# Nanobody substitutions against a bacteriophage protein

The target was a bacteriophage protein from Enterobacteriaceae, or possibly one domain of it.

Target sequence: MRETTSQQDNYEGICLEPDSFAVNVYHLLHATQVLHMSSNHETKTLGSEILSFACEYTKAAAEKELAQ

Starting nanobody (each chain numbered sequentially): EVQLVESGGGLVQPGGSLRLSCAASGVTGIPILMGWFRQAPGKGREFVATHSNLGGRERTNYADSVKGRFTISRDNAGNSVYLQMNSLRAEDTAVYYCLFLILPTSSSSNGGLYWGQGTQVTVSS

The two are predicted to dock like this:
Amino acid sequence: MRETTSQQDNYEGICLEPDSFAVNVYHLLHATQVLHMSSNHETKTLGSEILSFACEYTKAAAEKELAQ
Amino acid sequence: EVQLVESGGGLVQPGGSLRLSCAASGVTGIPILMGWFRQAPGKGREFVATHSNLGGRERTNYADSVKGRFTISRDNAGNSVYLQMNSLRAEDTAVYYCLFLILPTSSSSNGGLYWGQGTQVTVSS
Repeated sequence: MRETTSQQDNYEGICLEPDSFAVNVYHLLHATQVLHMSSNHETKTLGSEILSFACEYTKAAAEKELAQ
Repeated sequence: EVQLVESGGGLVQPGGSLRLSCAASGVTGIPILMGWFRQAPGKGREFVATHSNLGGRERTNYADSVKGRFTISRDNAGNSVYLQMNSLRAEDTAVYYCLFLILPTSSSSNGGLYWGQGTQVTVSS
């Protein structure tokens, strides 16, 4: 359990720092909205996959904050 | 600073082929989604094809209307995305837009949802 380093500042290579977090969440949610506006089922599903990633990303950020 | 430059559109007869290219410059974050959408006159912008890497899972998706005829690909660096369009039909006539969703890897790298300017594809006899 050693190497406790900069990887806690990233989730899947995406920055978790506070000044990046809100912008990253905005971009993920905006992409979800764009894809969900489509009438195409596969496009809506892709939007939902991006939303699922946003949930995982925000969970990682929340866990980082609680560990402080 | 991220710029998307599209090329390859044009006029083609039914049954013909075109290859669209989209070159991204200024990318310093990670593209987690790259792809193509299209918009026919009087309609909304709709999905054509995407390549995504979400949570470490790489995936390629196509709209049902283009499966088997269109192929999305990218270069090794991930800064360019292509759409090979074969067996073109009149209903493929639209403005085609490339799309990148980029997320930053650090506070100094860029991110955002970026669209190209669009390239016209016209399939007509």

Every structure and binding outcome described here was predicted by computation, and none was measured.

## 1. I30→L, L101→N and G111→D

The mutant combining I30→L in CDR1 with L101→N and G111→D in CDR3 greatly underperformed the parent sequence (the best design so far) in silico. In the parent, binder I30 lay against target loop residues G13 and I14, L101 packed on target H27, A31 and I50, and G111 grazed target H27. The mutant could not be placed reliably on the target. Losing the hydrophobic leucine at 101 was a plausible cause, but the substitutions could not be separated.

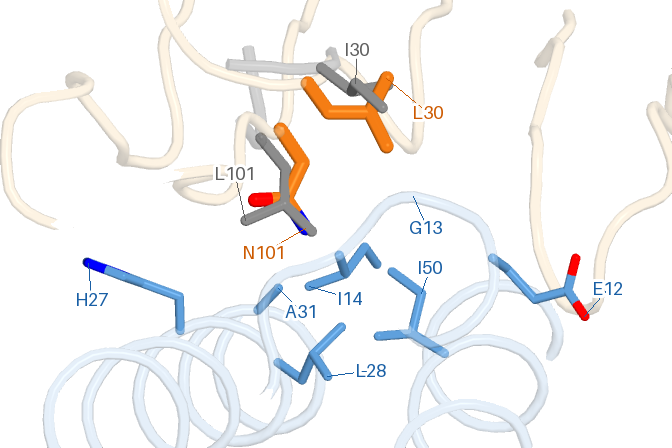
Binder L101→N and I30→L are shown with old side chains in gray, new ones in orange and target residues, including G13, I14, H27, A31 and I50, in blue. These views use one predicted model apiece and draw its polar contacts as dashes; the text counts only contacts that most of the models share.

## 2. L101→D

L101→D alone was predicted to weaken binding severely. The binder's leucine had rested on a largely nonpolar helical surface formed by target H27, A31 and I50, and with aspartate no dependable complex emerged. A short, charged side chain probably both gave up that packing and resisted being buried away from water.

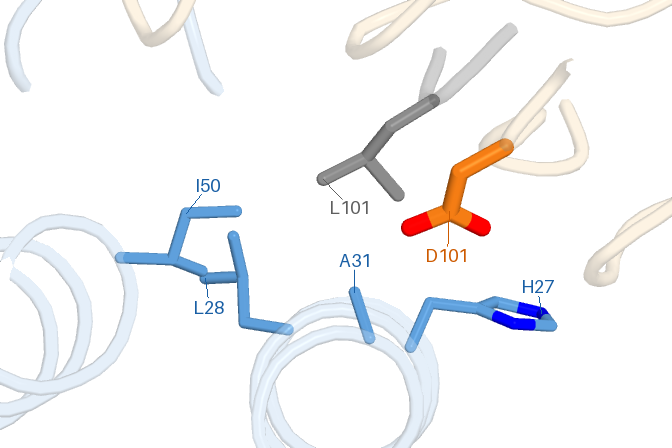
Binder L101→D is shown with target H27, L28, A31 and I50.

## 3. I32→V, G111→Y and L113→Y

With I32→V in CDR1 and G111→Y and L113→Y in CDR3, predicted affinity fell sharply. Binder I32 and G111 had only brushed target L28 and H27, respectively, while L113 packed on target A31. The mutant's binding mode was unresolved. The bulky tyrosines may have crowded the target helix, although no single substitution could be blamed.

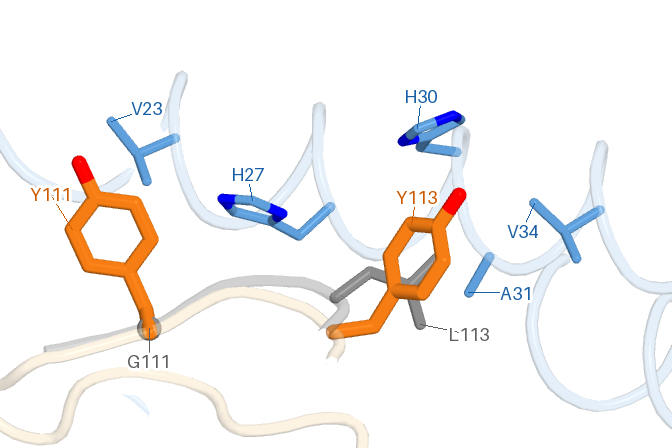
Binder L113→Y and G111→Y are shown with target V23, H27, H30, A31 and V34.

## 4. S106→E

The CDR3 substitution S106→E left predicted affinity essentially unchanged, and the parent sequence was retained. Glutamate, like serine, made only glancing contact with target C15 and S20. Elsewhere, binder R59 gained packing against target E49, its salt-bridge partner in the parent. Position 106 appeared peripheral enough to tolerate a longer, charged side chain.

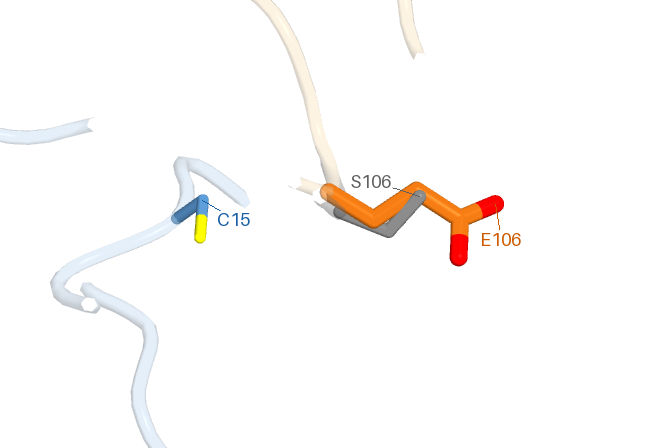
Binder S106→E is shown with target C15.

## 5. L113→N

The single mutant L113→N underperformed in silico. Binder L113 had covered the methyl group of target A31, whereas the asparagine mutant lacked a well-defined bound structure. An amide has little to gain from an alanine side chain, so the result suggested that this CDR3 position contributed through hydrophobic packing.

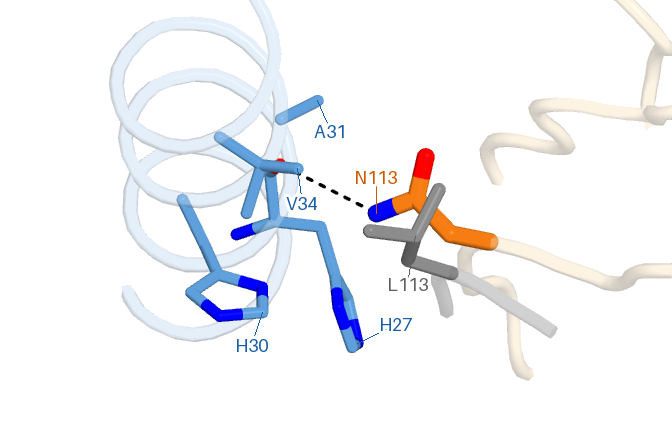
Binder L113→N is shown with target H27, H30, A31 and V34.

## 6. I32→V

Introduced alone, I32→V performed on a par with the parent sequence in silico and was not adopted. A faint contact with target L28 gave way to an equally faint one with target I14, and the backbone hydrogen bond between binder P104 and target C15 disappeared. This tolerance suggested that the tyrosines, rather than the valine, had been the main liability in mutant 3.

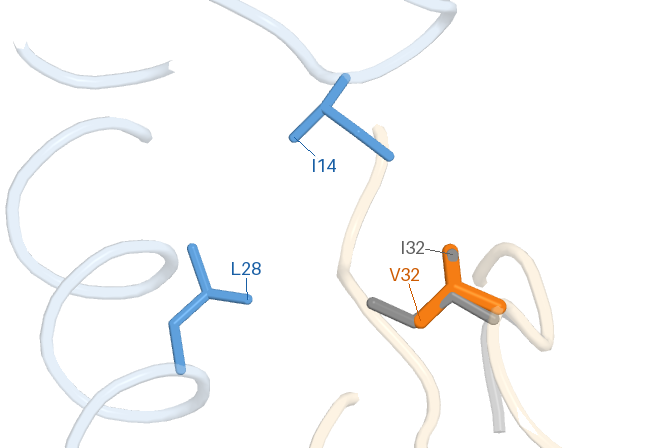
Binder I32→V is shown with target I14 and L28.

## 7. I32→P, L103→Y and G112→R

Together, I32→P in CDR1 and L103→Y and G112→R in CDR3 were predicted to weaken binding. Binder L103 had nestled against the aliphatic target residues I14 and L28, while I32 and G112 lay at the margins of target L28 and H27. No trustworthy complex was obtained. Proline could have distorted CDR1, and either tyrosine or arginine could have been too large for its site.

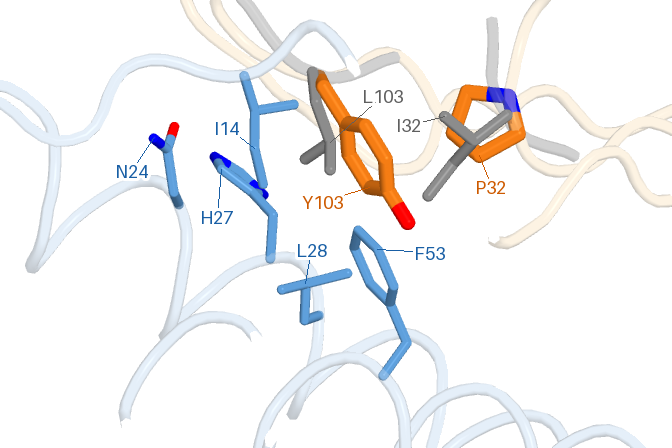
Binder L103→Y and I32→P are shown with target I14, N24, H27, L28 and F53.

## 8. G112→A

Predicted affinity held steady with G112→A, so the parent sequence stayed in place. The binder's alanine skimmed target H27 just as glycine had. There seemed to be room for a methyl group at this point in CDR3, but little for it to pack against.

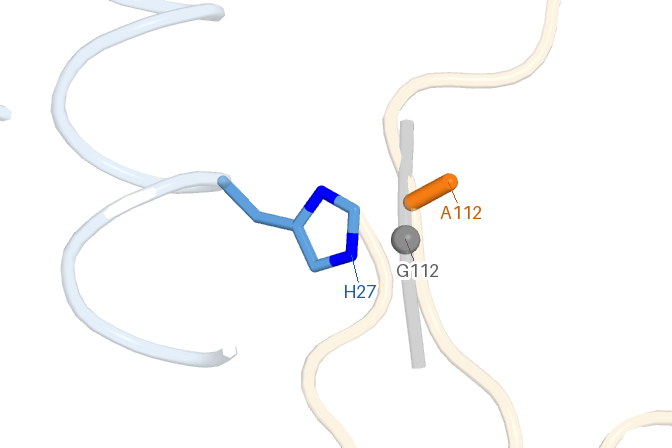
Binder G112→A is shown with target H27.

## 9. T50→V, L103→Q and T105→D

Predicted affinity fell when T50→V in CDR2 was combined with L103→Q and T105→D in CDR3. In the parent, binder T50 packed on target L46, L103 on target I14 and L28, and T105 lightly met target N10, G13 and C15. The mutant's position on the target was uncertain. Polar glutamine was a likely poor match for the aliphatic partners of L103, though its effect was not isolated.

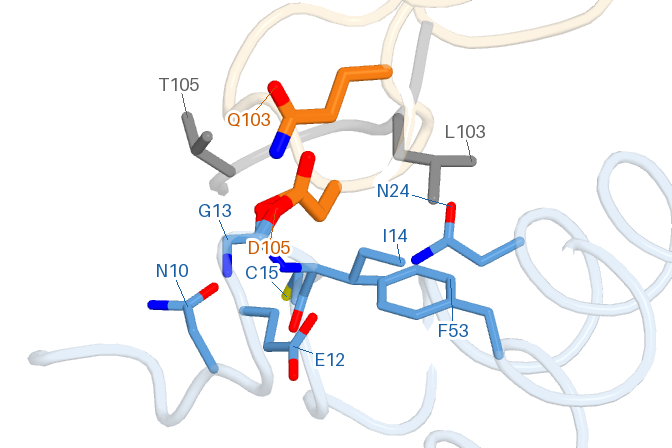
Binder L103→Q and T105→D are shown with target residues including N10, G13, I14 and C15.

## 10. L54→Y and E58→G

The CDR2 double mutant L54→Y, E58→G outperformed the parent sequence in silico and replaced it. Binder L54 had packed on target E49, I50 and F53, whereas tyrosine packed on F53 alone. Position 58 had no persistent target contact before or after. Binder framework residue E46 gained packing on target N40, and binder P104 on target H27, while the contact of binder I30 with target G13 and the P104 backbone bond to target C15 were lost.

An aromatic ring may have suited target F53, and removing a glutamate may have eased repulsion from the acidic target. Neither substitution could be credited alone.

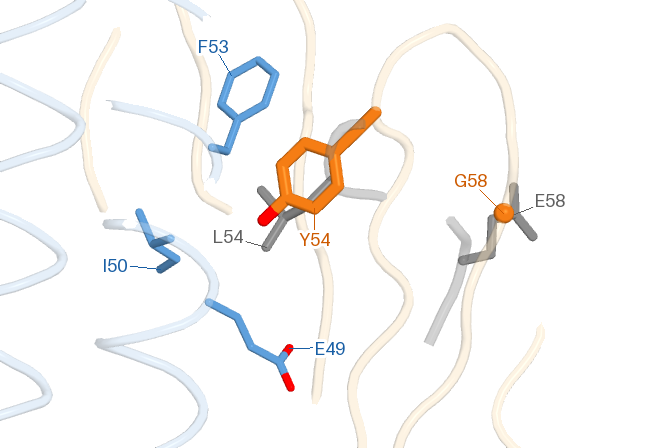
Binder L54→Y and E58→G are shown with target E49, I50 and F53.

## 11. Y54→L and S107→P

The reversion Y54→L, paired with S107→P in CDR3, underperformed in silico. Leucine recovered its packing on target E49, I50 and F53, and proline brought a previously detached position into slight contact with target S20. Binder I30 regained target G13, but binder P104 lost target H27. Touching more of the target thus brought no predicted benefit. Either the lost aromatic ring or a stiffened CDR3 could have been responsible.

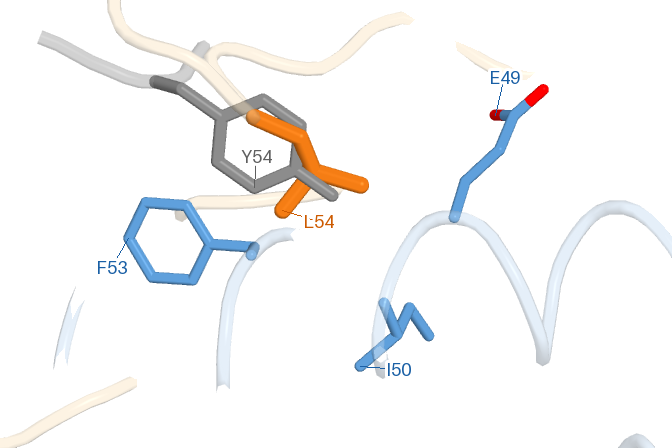
Binder Y54→L is shown with target E49, I50 and F53.

## 12. G111→N

G111→N by itself caused a steep fall in predicted affinity. The binder's glycine had only grazed target H27, yet the asparagine mutant gave no reliable bound arrangement. So slight a contact did not explain the loss, which may have reflected how CDR3 was shaped in this parent.

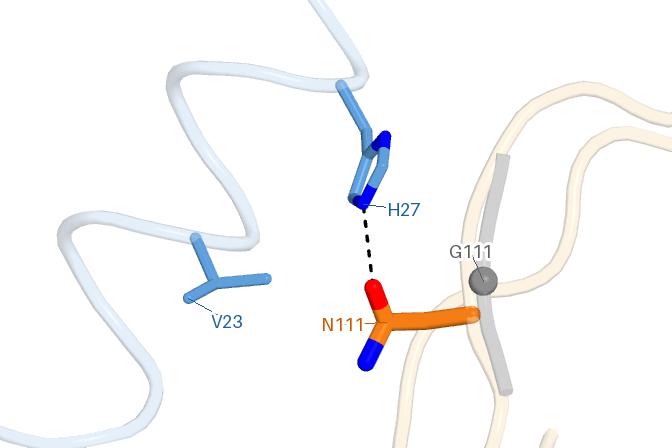
Binder G111→N is shown with target V23 and H27.

## 13. R59→Y, L101→I and G111→I

A mutant carrying R59→Y in CDR2 with L101→I and G111→I in CDR3 was predicted to weaken binding drastically. In this parent, binder R59 had no lasting target contact, L101 packed on target A31 and I50, and G111 bordered target H27. The modelled complex became unreliable. Isoleucine preserves the hydrophobicity of leucine but branches nearer the backbone, which may have mattered at 101. However, position 111 had already proved sensitive on its own.

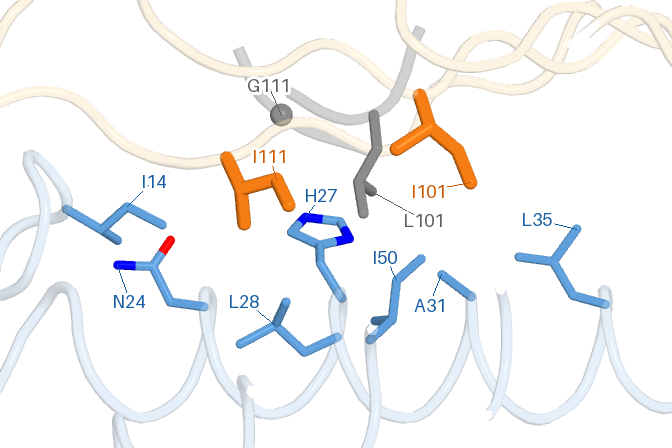
Binder L101→I and G111→I are shown with target residues including H27, A31 and I50.

## 14. L33→A

The CDR1 mutant L33→A underperformed by a wide margin in silico. Binder L33 had packed on target I50 in the parent, and on target L46 in the starting design. With alanine, no convincing complex formed in the prediction. The shortened side chain probably could not reach this hydrophobic helix face, and may also have supported neighboring binder residues less well.

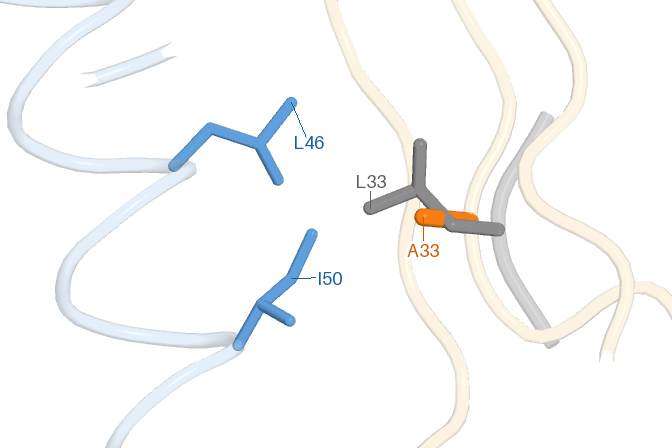
Binder L33→A is shown with target L46 and I50.

## 15. P104→K

P104→K in CDR3 was predicted to strengthen binding greatly, and this mutant became the parent sequence. Proline had packed on target V23 and H27. Lysine packed on target S20 and V23, restored the backbone-to-backbone hydrogen bond with target C15 and formed a backbone hydrogen bond to target N24. Elsewhere in the binder, Y54 gained packing on target E49, L101 regained target H27, and G111 made a backbone hydrogen bond to H27, while T50 lost target L46.

Unlike proline, lysine has a backbone NH and leaves the chain freer to turn, which probably let CDR3 settle against the target. No salt bridge appeared, so any role for its charge was unclear.

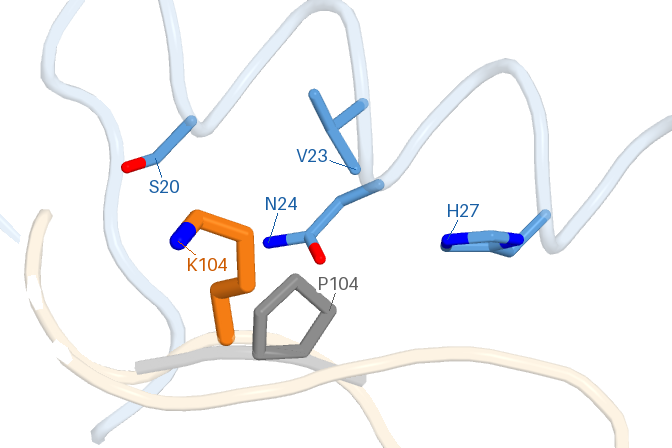
Binder P104→K is shown with target S20, V23, N24 and H27.

## 16. I32→F, Y54→L and L113→I

Combining I32→F, Y54→L and L113→I, one in each CDR, lowered predicted affinity. Binder I32 now packed on target F53, and phenylalanine added target L28. Position 54 kept target E49, I50 and F53, and position 113 kept target A31, but binder framework residue F37 lost target L46. These modest changes did not clearly account for the decline. As in mutant 11, the return to leucine at 54 came with other substitutions.

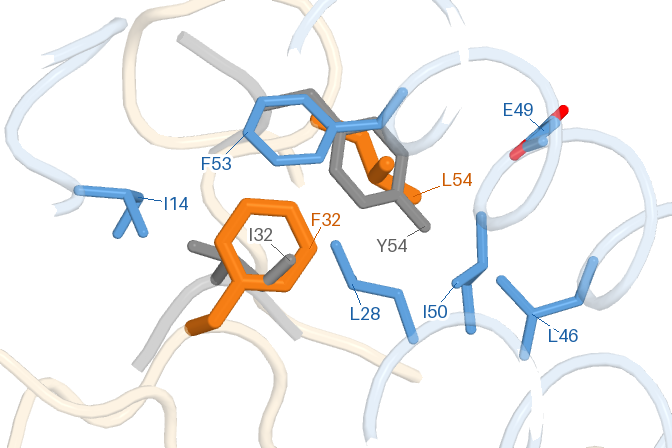
Binder Y54→L and I32→F are shown with target residues including L28, E49, I50 and F53.

## 17. I32→V

In the K104 background, I32→V made no appreciable difference to predicted affinity and was not carried forward. Valine gave up the packing on target F53 and just reached target I14. Binder Y54 lost target E49, and binder G111 lost its hydrogen bond to target H27. These contacts appeared individually dispensable.

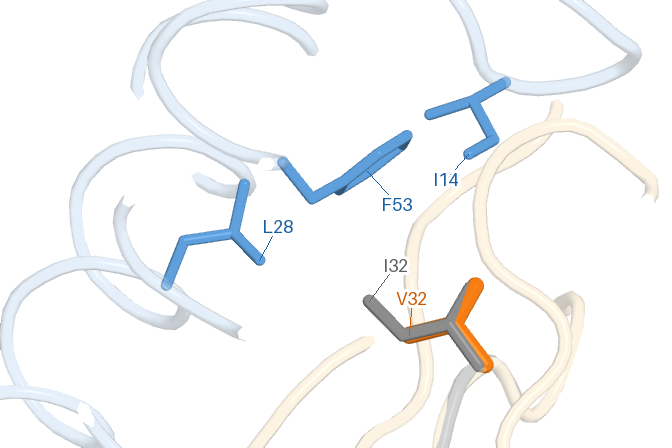
Binder I32→V is shown with target I14, L28 and F53.

## 18. S52→T, Y54→F and G111→D

Predicted affinity rose with S52→T and Y54→F in CDR2 and G111→D in CDR3, and all were kept. Binder position 52 remained without stable target contact. F54 retained packing on target E49, I50 and F53, so the tyrosine hydroxyl seemed unnecessary. Where G111 had offered only a backbone hydrogen bond to target H27, aspartate packed on target V23 and H27 and hydrogen-bonded to the histidine.

A carboxylate is a suitable partner for histidine, but the gain could not be assigned to it alone. Every earlier mutant altered at 111 had carried P104 and underperformed in silico, including one with aspartate. K104 may therefore have repositioned the loop to accommodate a side chain.

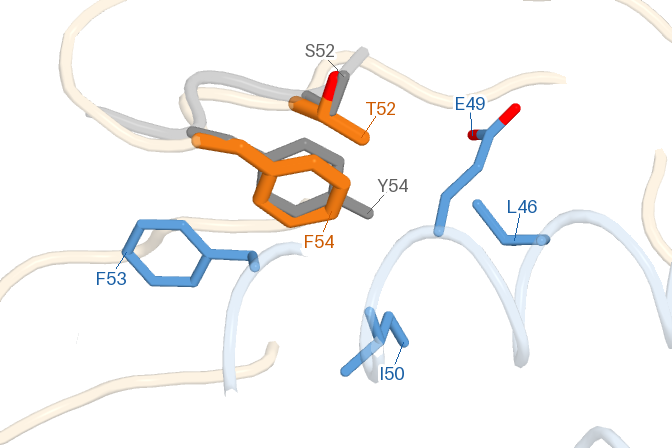
Binder Y54→F and S52→T are shown with target L46, E49, I50 and F53.

## Final design and target preferences

Mutant 18 was the best design overall and far outperformed the starting nanobody in silico, with a confidently predicted interface. It carried S52→T, L54→F, E58→G, P104→K and G111→D.

Final sequence: EVQLVESGGGLVQPGGSLRLSCAASGVTGIPILMGWFRQAPGKGREFVATHTNFGGRGRTNYADSVKGRFTISRDNAGNSVYLQMNSLRAEDTAVYYCLFLILKTSSSSNDGLYWGQGTQVTVSS

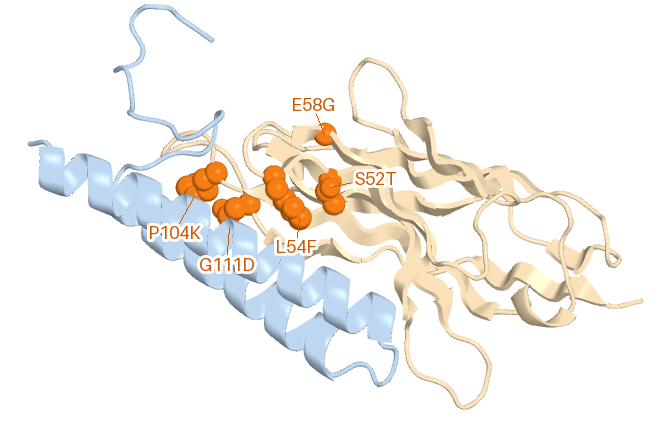
The whole final complex is shown with the target in pale blue, the binder in pale orange and side chains that differ from the start as orange spheres.

The predictions favored hydrophobic coverage of the target's helices. Single substitutions supported leucine at binder 33 (on target L46 and I50), 101 (on target H27, A31 and I50) and 113 (on target A31). Leucine at 103, on target I14, N24 and L28, and an aromatic ring at 54, beside target F53, were supported only by combined mutants. Binder framework residues F37 and F47 extended the packing to target L35, T43 and L46, but were never varied.

Around this core, the predictions favored lysine over proline at binder 104, with backbone hydrogen bonds to target C15 and N24. Alongside K104, aspartate at 111 paired with target H27. Binder R57 formed a salt bridge with target E56, while the like-charge approach of binder D64 to target E42 went untested.

Valine at binder 32, glutamate at 106 and alanine at 112 were tolerated without predicted gain. The predictions argued against shortening L33, placing aspartate at 101 or asparagine at 113, and replacing G111 while proline remained at 104.